Engineer: The target is the bleomycin resistance protein, with this sequence: MLIEQGRQAALTSIAPRFTVGDLEQALTFYEQLGFVATYQDEGFAIIERDGIDLHLNPSEELPKRHSVCWIGVTNIEALYQEYLPTNAISSPLVAQSWGLKEFSIRDPFRNLILFAESISEEEASAEEGA

The starting minibinder is: SLEDLIEELEALIQQLSYLYRKLGRPKSAERIKDKFEKVAESGDEDEIDEAIQIAQQMIGWLAKQLQ

Predicted complex (target, then binder):
Amino acid sequence: MLIEQGRQAALTSIAPRFTVGDLEQALTFYEQLGFVATYQDEGFAIIERDGIDLHLNPSEELPKRHSVCWIGVTNIEALYQEYLPTNAISSPLVAQSWGLKEFSIRDPFRNLILFAESISEEEASAEEGA
Amino acid sequence: SLEDLIEELEALIQQLSYLYRKLGRPKSAERIKDKFEKVAESGDEDEIDEAIQIAQQMIGWLAKQLQ
């Protein structure tokens, strides 16, 4: 007869937190990027895409330093094409000489998301020749 | 302060460079160092703060590749 052991503790989630000046404006911005609100009240919202959660916290005063989030992506070309018509893109898609293909978006409150995907040895070698 | 931000970024550049070298990518180490040193020299606190946050997260990504 098997006896079930007590359940071991486990961490279950993590989410970056962005301060925004207007929650509805932020929700509108992130919805165009494929995020959906999974929780919302007047004090904050949780938005989600592909298992990545972000917390949006409204404040009358934005912090001196805005938030930056680095998100790993598969098929970054497809994501970049999806985002082109949104006008959210802050930096275009570039295969960087340090082994990452990346682009960024910036919300109306200066928060930045850098999306990145590793490039192959072949692509990295071509960048070294430039 | 600007000086404190520059010192923090420079420390992170050393960590990034070290991790790239351990991964056998010394040219990538030099290129990321050049990129962020230009940011450190810019005198723009917002730009330097963004670079610090990016570098911290890149360090995590690189370190996992050594496991």
């Amino acid at each position: 007869m098997l006896i079930e052991q007590g359940r071991q503790a486990a961490l279950t989630s993590i989410a970056p937190r962005f301060t925004v000046g207007d929650l509805e404006q932020a929700l509108t911005f992130y919805e165009q990027l494929g995020f959906v609100a999974t929780y919302q009240d007047e004090g904050f919202a949780i938005i989600e895409r592909d298992g990545i959660d972000l917390h949006l916290n409204p404040s009358e005063e934005l912090p001196k330093r805005h938030s930056v989030c680095w998100i790993g992506v598969t098929n970054i070309e497809a994501l970049y094409q999806e985002y082109l018509p949104t006008n959210a893109i802050s930096s275009p898609l570039v295969a960087q000489s340090w082994g990452l293909k990346e682009f960024s978006i910036r919300d109306p409150f200066r928060n930045l998301i850098l999306f990145a995907e590793s490039i192959s040895e072949e692509e990295a070698s071509a960048e070294e020749g430039a | 302060s600007l000086e404190d931000l520059i010192e923090e970024l420079e420390a992170l550049i050393q960590q990034l460079s070290y991790l790239y070298r351990k991964l056998g990518r010394p040219k990538s180490a030099e290129r990321i160092k050049d990129k962020f040193e230009k940011v450190a020299e810019s005198g723009d606190e917002d730009e330097i703060d963004e670079a610090i946050q990016i570098a911290q997260q890149m360090i995590g990504w690189l370190a996992k590749q050594l496991q």

Analyst: Every structure and outcome here is a model's prediction, untested by experiment.

Engineer: The first round makes Ile32→Leu + Lys35→Arg + Asp49→Arg in the binder. Ile32 and Lys35 rest against the target's Trp98, and Asp49 forms a salt bridge with its Arg65. What does this do to the strength of the complex?

Analyst: Weakens it, by prediction, so the starting design remains the template we build on. No reliable bound arrangement emerges. An arginine facing the target's Arg65 may be repelled, but the three effects can't be separated.

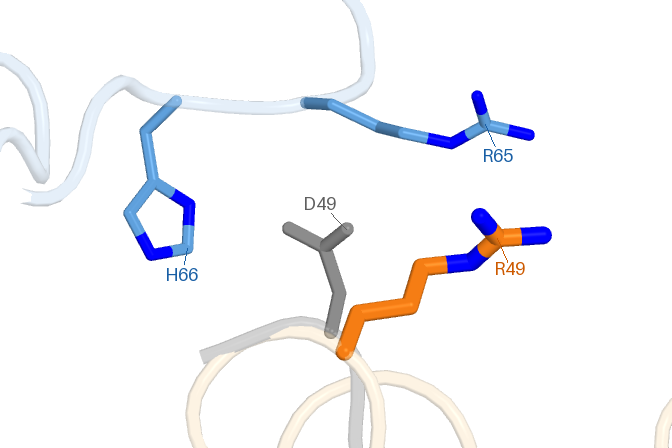
Asp49→Arg near the target's Arg65 and His66, with the old side chain gray, the new one orange and target residues blue. The close-ups each come from a single predicted structure, whose polar contacts are dashed; a bond that most other predictions lack is treated as absent in the text.

Engineer: Binder Arg31 hydrogen-bonds to the backbone of the target's Ser97 and pairs with its Glu128. What is your best estimate of whether Arg31→Lys strengthens, weakens or preserves binding?

Analyst: Preserves it, by this estimate, and the template stays. Lysine gives up both polar links but lies against the target's Ser97 and Trp98, which may compensate.

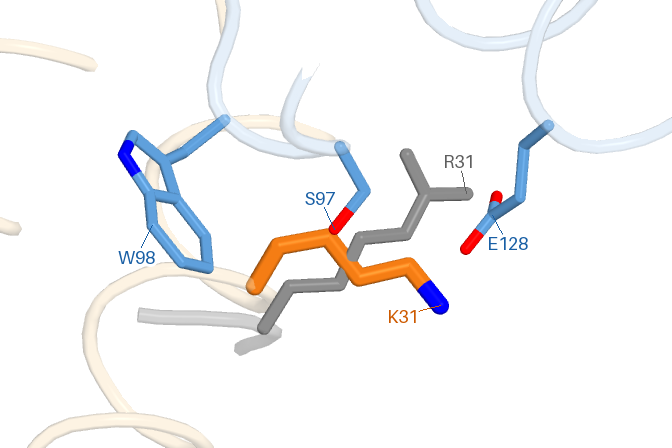
Arg31→Lys beside the target's Ser97, Trp98 and Glu128.

Engineer: Take Leu5→Ile + Ile32→Val + Asp46→Arg. Leu5 grazes the target's Arg65, Ile32 touches its Trp98, and Asp46 pairs with its Arg110. Is affinity expected to increase?

Analyst: No; little change is expected, so none is kept. Val32 still meets Trp98, while Ile5 and Arg46 make no lasting contact. The target's Glu128 loses binder Arg31 but gains contact with binder Arg25 and hydrogen bonds from the backbone of Lys27 and Ser28, perhaps offsetting the lost salt bridges.

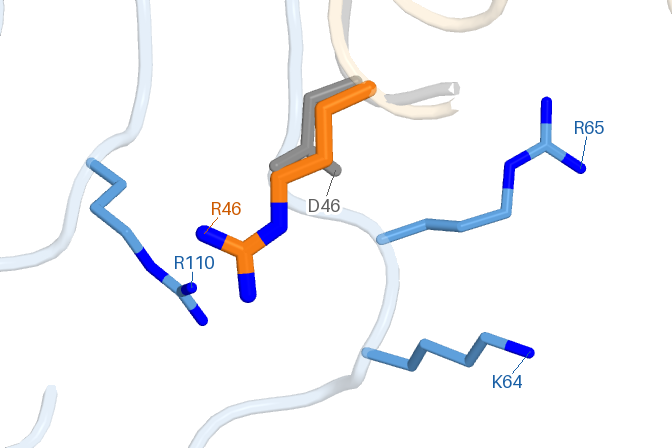
Asp46→Arg with the target's Lys64, Arg65 and Arg110.

Engineer: Ser28, in the binder's second helix, touches the target's Trp98. Would Ser28→Met tighten or loosen the grip?

Analyst: Tighten it, the model predicts, and this becomes the template. Methionine keeps Trp98 and also reaches the target's Gly99 and Glu121. Its long, flexible side chain probably covers surface that serine is too short to reach.

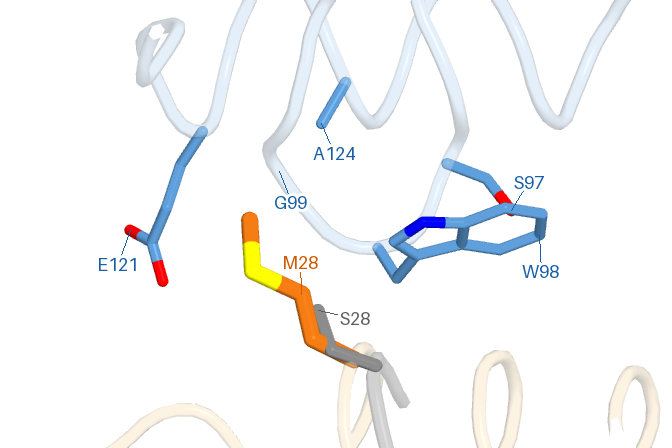
Ser28→Met among the target's Trp98, Gly99 and Glu121.

Engineer: Now Ile32→Ser + Asp49→Leu + Glu50→Val. Ile32 meets the target's Trp98 and Asp49 its Arg65. Glu50 hydrogen-bonds to its His66, touches Val68 and pairs with Arg106. What happens to the strength of the complex?

Analyst: It is predicted to fall sharply, so the template stands. There is no trustworthy placement to read contacts from. Valine cannot make glutamate's polar bonds, and serine offers a tryptophan little nonpolar surface, so either could contribute.

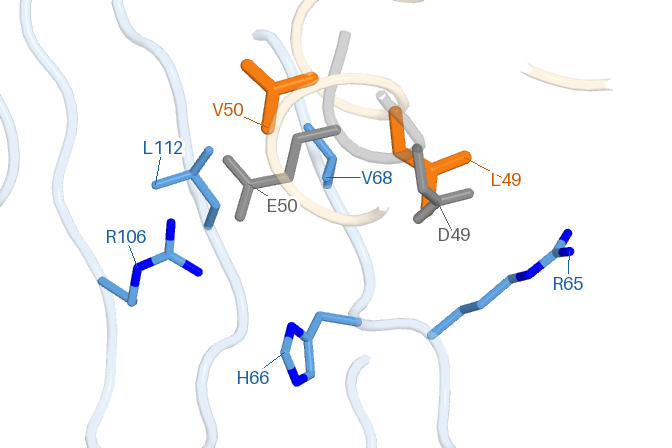
Asp49→Leu + Glu50→Val near the target's Arg65, His66, Val68 and Arg106.

Engineer: Binder Lys35 lies against the target's Trp98. Would you estimate that Lys35→Arg strengthens, weakens or preserves binding?

Analyst: Preserves it, by this estimate, and lysine stays. Arginine holds on to Trp98 and adds a salt bridge with the target's Glu102. That may bring little because charged groups must shed water to pair.

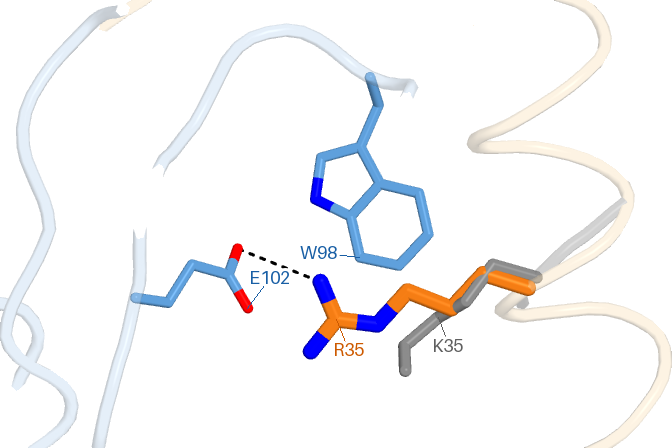
Lys35→Arg with the target's Trp98 and Glu102.

Engineer: Gln57, in the binder's third helix, hydrogen-bonds to the target's backbone at Val68 and Trp70 and rests on Cys69 and Trp70. Is Gln57→Lys expected to increase affinity?

Analyst: No; a decrease is expected, and glutamine stays. Lysine touches only Trp70, while binder Ile54 loses the target's Val68 and Met58 loses its Trp70. Glutamine's amide both donates and accepts hydrogen bonds, which likely suits this strand's backbone; lysine can only donate.

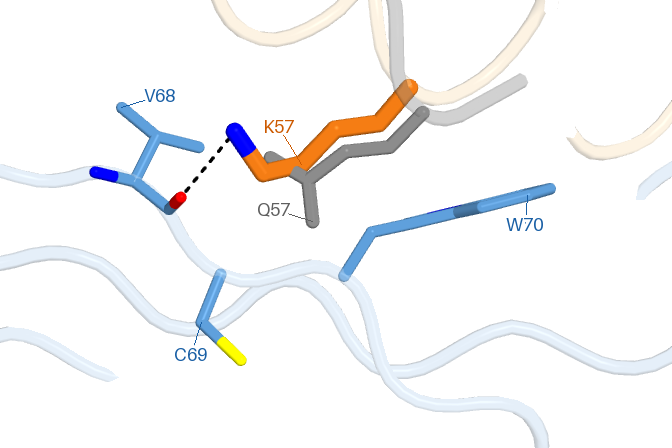
Gln57→Lys against the target's Val68, Cys69 and Trp70.

Engineer: Consider Arg25→Lys + Glu50→Lys + Ile54→Tyr. Arg25, in a binder loop, brushes the target's Glu121. Glu50 engages its His66, Val68 and Arg106, and Ile54 sits on its Val68 and Leu114. Would the grip tighten or loosen?

Analyst: Loosen, by prediction, so all three are dropped. The bound geometry is too uncertain to assign blame. Lys50 might repel the target's Arg106, and tyrosine might be too bulky for isoleucine's place.

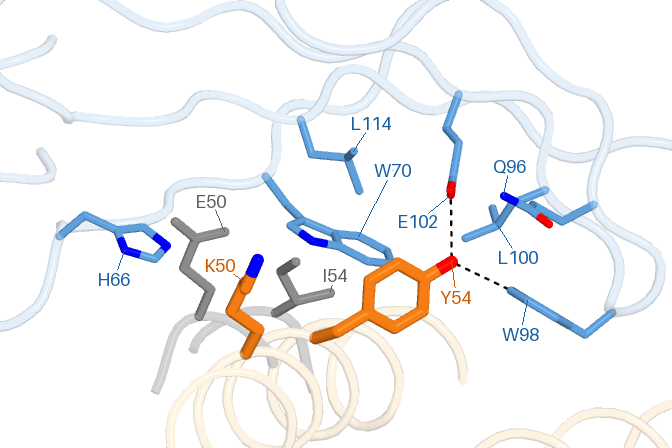
Glu50→Lys + Ile54→Tyr with target residues including His66, Trp70 and Leu114.

Engineer: Binder Arg31 bonds to the target's Ser97 backbone and Glu128, and Lys35 leans on its Trp98. What does Arg31→Lys + Lys35→His do to the strength of the complex?

Analyst: Strengthens it in the model, and both enter the template. Lys31 loses the backbone bond but touches Ser97 and Trp98 and keeps the Glu128 salt bridge. His35 meets Trp98, where a ring may fit well. Lys31 alone was neutral on an earlier template, but histidine never appears alone, so the credit stays with the pair.

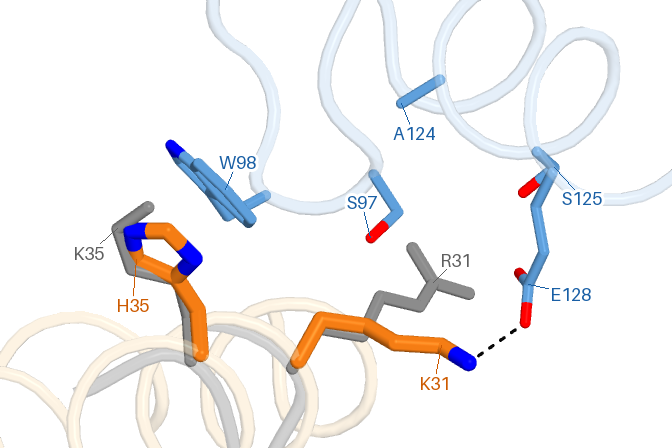
Arg31→Lys + Lys35→His around the target's Ser97, Trp98 and Glu128.

Engineer: Binder Ile54 nestles against the target's Val68 and Leu114. What is your estimate for Ile54→Met: stronger, weaker or preserved binding?

Analyst: Weaker, by this estimate, so isoleucine stays. Methionine retains Leu114 but loses Val68, although binder Gln53 picks up the target's Ser67. Isoleucine's compact, branched shape probably spans the two nonpolar side chains better.

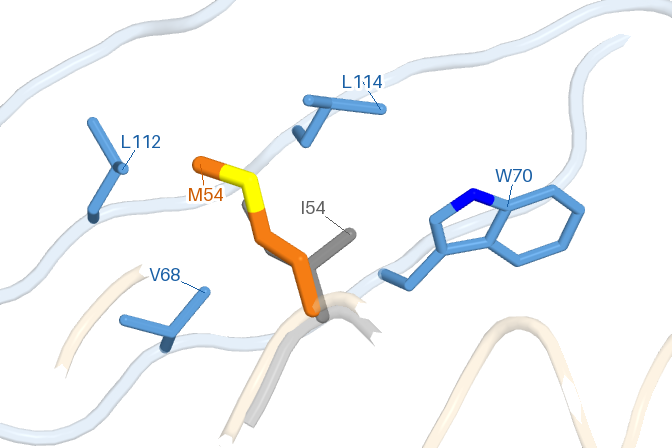
Ile54→Met among the target's Val68, Trp70, Leu112 and Leu114.

Engineer: Binder Asp49 forms a salt bridge with the target's Arg65. Is Asp49→Tyr expected to increase affinity?

Analyst: Yes, an increase is expected, and Tyr49 joins the template. It lies against the target's Arg65 and His66 and hydrogen-bonds to the His66 backbone. Binder Glu50 gains the target's Leu112, while Gln53 loses its bonds to the target's backbone at His66 and Val68. A broad ring on this loop seems worth more than the polar links given up.

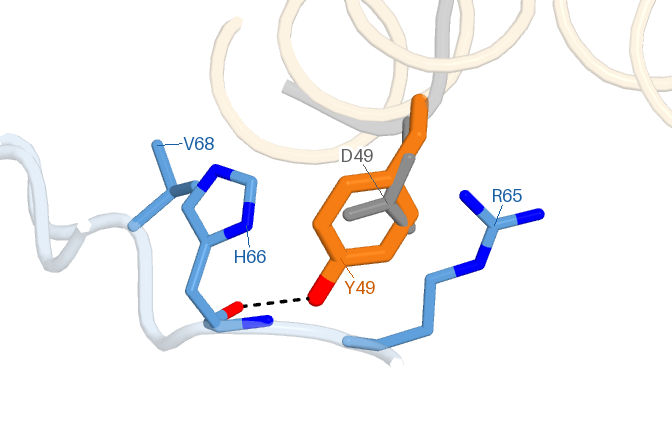
Asp49→Tyr beside the target's Arg65, His66 and Val68.

Engineer: Next is Ala11→Glu + Asp46→Glu + Ile48→Val. Ala11 and Ile48 have no persistent target contact, while Asp46 pairs with the target's Arg65 and Arg110. Would this tighten or loosen the grip?

Analyst: Tighten it, by prediction, and all three carry forward. Glu46 keeps the Arg110 bridge, drops Arg65 and touches the target's His66. Its extra reach may help. Glu11 and Val48 stay off the target, but they could affect the binder's own helices, so no single substitution gets the credit.

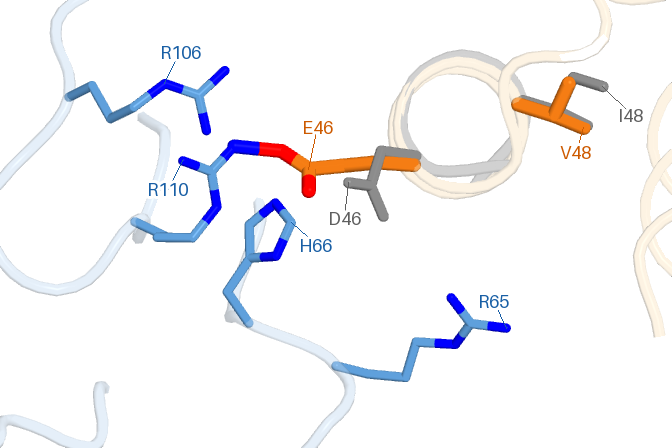
Asp46→Glu + Ile48→Val with the target's Arg65, His66, Arg106 and Arg110.

Engineer: Binder Glu45 forms salt bridges with the target's Lys64 and Arg65, and lies along the latter. What does Glu45→Asp do to the strength of the complex?

Analyst: Nothing notable is predicted, and the template keeps glutamate. The shorter aspartate retains just the Arg65 bridge, which suggests that the link to Lys64 adds little.

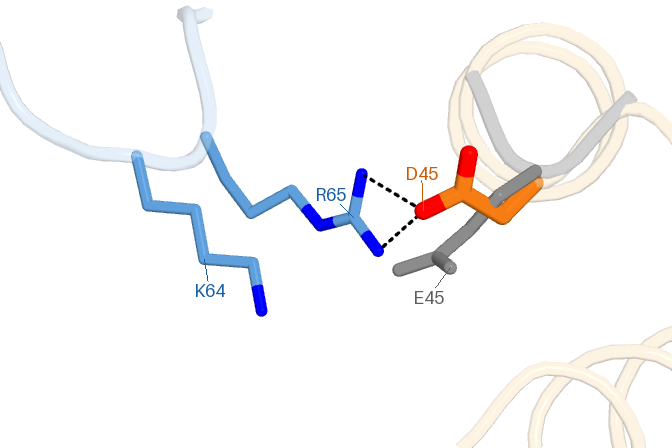
Glu45→Asp near the target's Lys64 and Arg65.

Engineer: This round has Leu5→Met + Ile32→Leu + Ala63→Arg. Leu5 skims the target's Arg65, Ile32 meets its Trp98, and Ala63 has no regular partner there. Does your estimate have binding strengthened, weakened or preserved?

Analyst: Strengthened, by this estimate, and the template takes all three. Met5 settles against Arg65, Leu32 stays on Trp98, and Arg63 makes no lasting contact. Methionine's reach is a plausible contributor, though it isn't isolated from the other two changes.

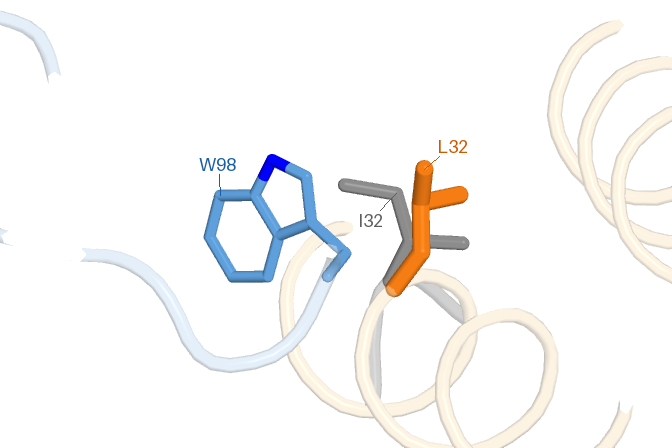
Ile32→Leu next to the target's Trp98.

Engineer: Binder Met28 covers the target's Trp98, Gly99 and Glu121. Is Met28→Val expected to increase affinity?

Analyst: No; a large decrease is expected, and methionine stays. Valine touches Trp98 and Glu121 but misses Gly99. Binder Tyr20 loses both its contact and its backbone hydrogen bond with Trp98, and Met5 leaves the target's Arg65, although Arg25 gains a bond to the target's Ile119 backbone. The short, branched side chain may shift how the whole binder sits.

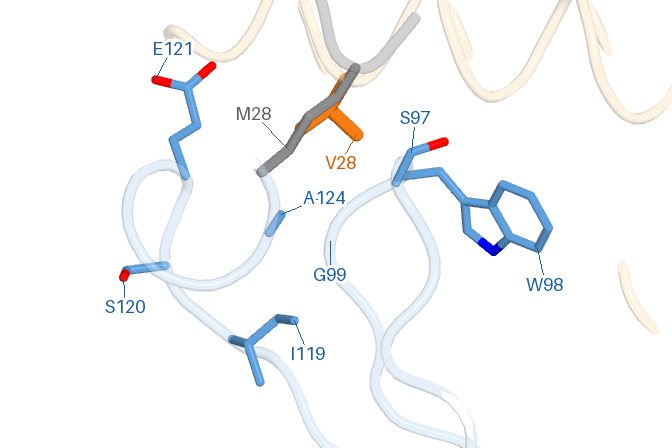
Met28→Val with the target's Trp98, Gly99, Ile119 and Glu121.

Engineer: Binder Tyr49 rests on the target's Arg65 and His66 and bonds to the His66 backbone. Would Tyr49→Ser tighten or loosen the grip?

Analyst: Loosen it greatly, the model predicts, so tyrosine stays. Serine hardly reaches Arg65. Binder Gln53 regains its two backbone bonds, but Glu45 and Glu46 lose their bridges to the target's Arg65 and Arg106, respectively. The ring probably both covers the loop and steadies the neighboring charge pairs.

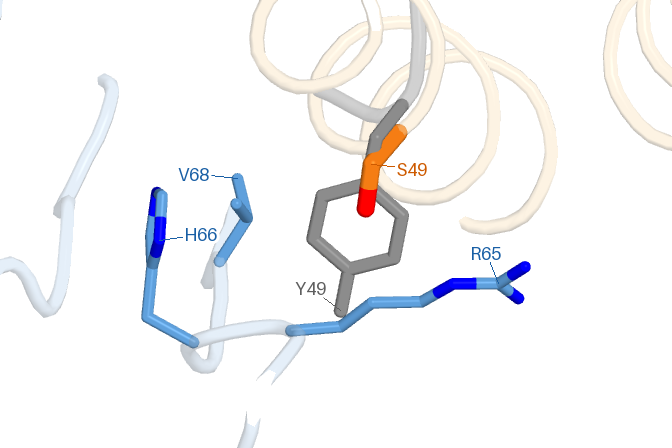
Tyr49→Ser beside the target's Arg65, His66 and Val68.

Engineer: Now Glu46→Arg + Tyr49→Asn + Gln57→Met. Glu46 touches the target's His66 and pairs with its Arg106 and Arg110, Tyr49 covers its Arg65 and His66, and Gln57 bonds to its backbone at Val68 and Trp70. What does this do to the complex?

Analyst: Weakens it severely, by prediction, and the template is unchanged. With no dependable bound structure, I can only infer why: Arg46 brings positive charge toward arginines, Asn49 lacks the ring, and Met57 cannot reproduce the amide's hydrogen bonds.

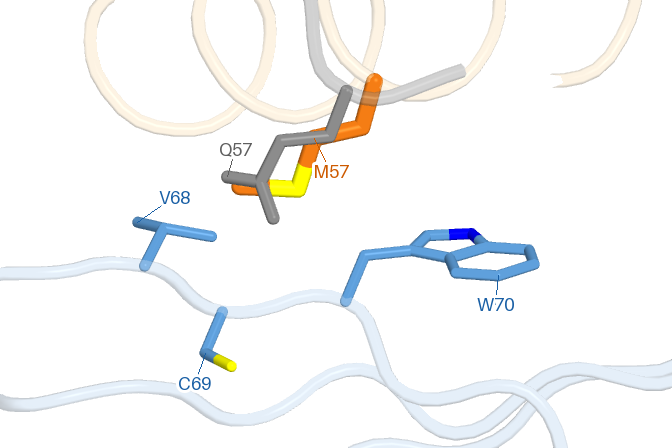
Gln57→Met with the target's Val68, Cys69 and Trp70.

Engineer: Take Met5→Val + Met28→Gly + Tyr49→Met. Met5 touches the target's Arg65, Met28 its Trp98, Gly99 and Glu121, and Tyr49 its Arg65 and His66. Would you estimate stronger, weaker or preserved binding?

Analyst: Much weaker, by this estimate, so none is kept. Val5 loses contact, Gly28 offers only a backbone hydrogen bond to Glu121, and Met49 touches only Arg65. Binder Glu45 and Glu46 lose their bridges to the target's Arg65 and Arg106, and Glu50 leaves its Leu112. Thinning both patches at once is a likely cause, though the shares are unknown.

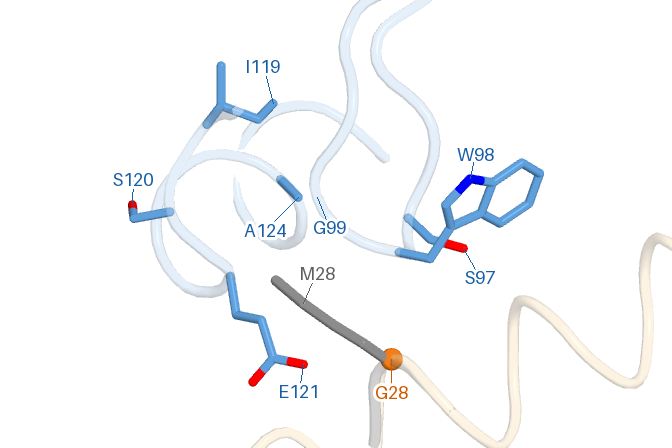
Met28→Gly near the target's Trp98, Gly99 and Glu121.

Engineer: Which design comes out best overall?

Analyst: The template holding Leu5→Met + Ala11→Glu + Ser28→Met + Arg31→Lys + Ile32→Leu + Lys35→His + Asp46→Glu + Ile48→Val + Asp49→Tyr + Ala63→Arg. It is predicted to bind far better than the starting design, with a confidently modelled interface.

Its sequence is: SLEDMIEELEELIQQLSYLYRKLGRPKMAEKLKDHFEKVAESGDEEEVYEAIQIAQQMIGWLRKQLQ

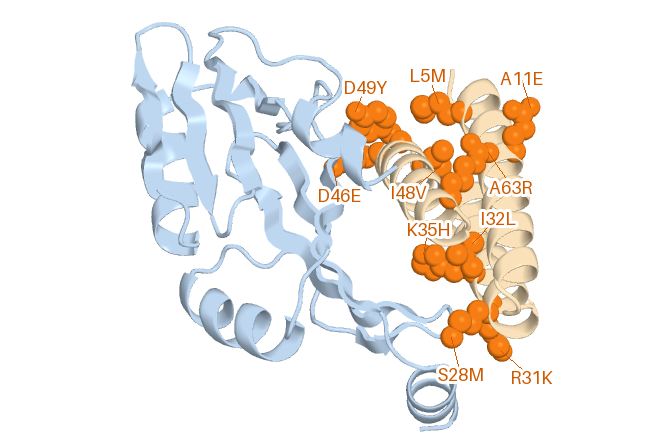
The whole final complex, with the target pale blue, the binder pale orange and side chains that differ from the start as orange spheres.

Engineer: What does this target want from a binder?

Analyst: The predictions favor surrounding the target's Trp98 with binder Tyr20, Met28, Leu32 and His35. Position 28 does best with long, flexible methionine, ahead of serine or valine. Positions 31 and 35 are more forgiving of swaps between lysine and arginine.

Along the target's strands, they favor an amide at binder position 57 to bond with the backbone, branched isoleucine at 54 against the target's Val68 and Leu114, and binder Met58 and Trp61 over its Trp70 and Leu100.

At the target's Arg65 and His66 loop, they favor tyrosine at binder position 49, offering a ring and a hydrogen bond, with Met5 alongside. Acidic side chains at binder positions 45, 46 and 50 meet the target's Arg65, Arg106 and Arg110.

They argue against shrinking binder residues 28 or 49, or putting lysine at 57 or methionine at 54. Replacing Glu50 also looks risky, though that evidence comes only from combined substitutions. An extra salt bridge need not help: the clearest predicted gains come from side chains that cover more of the target.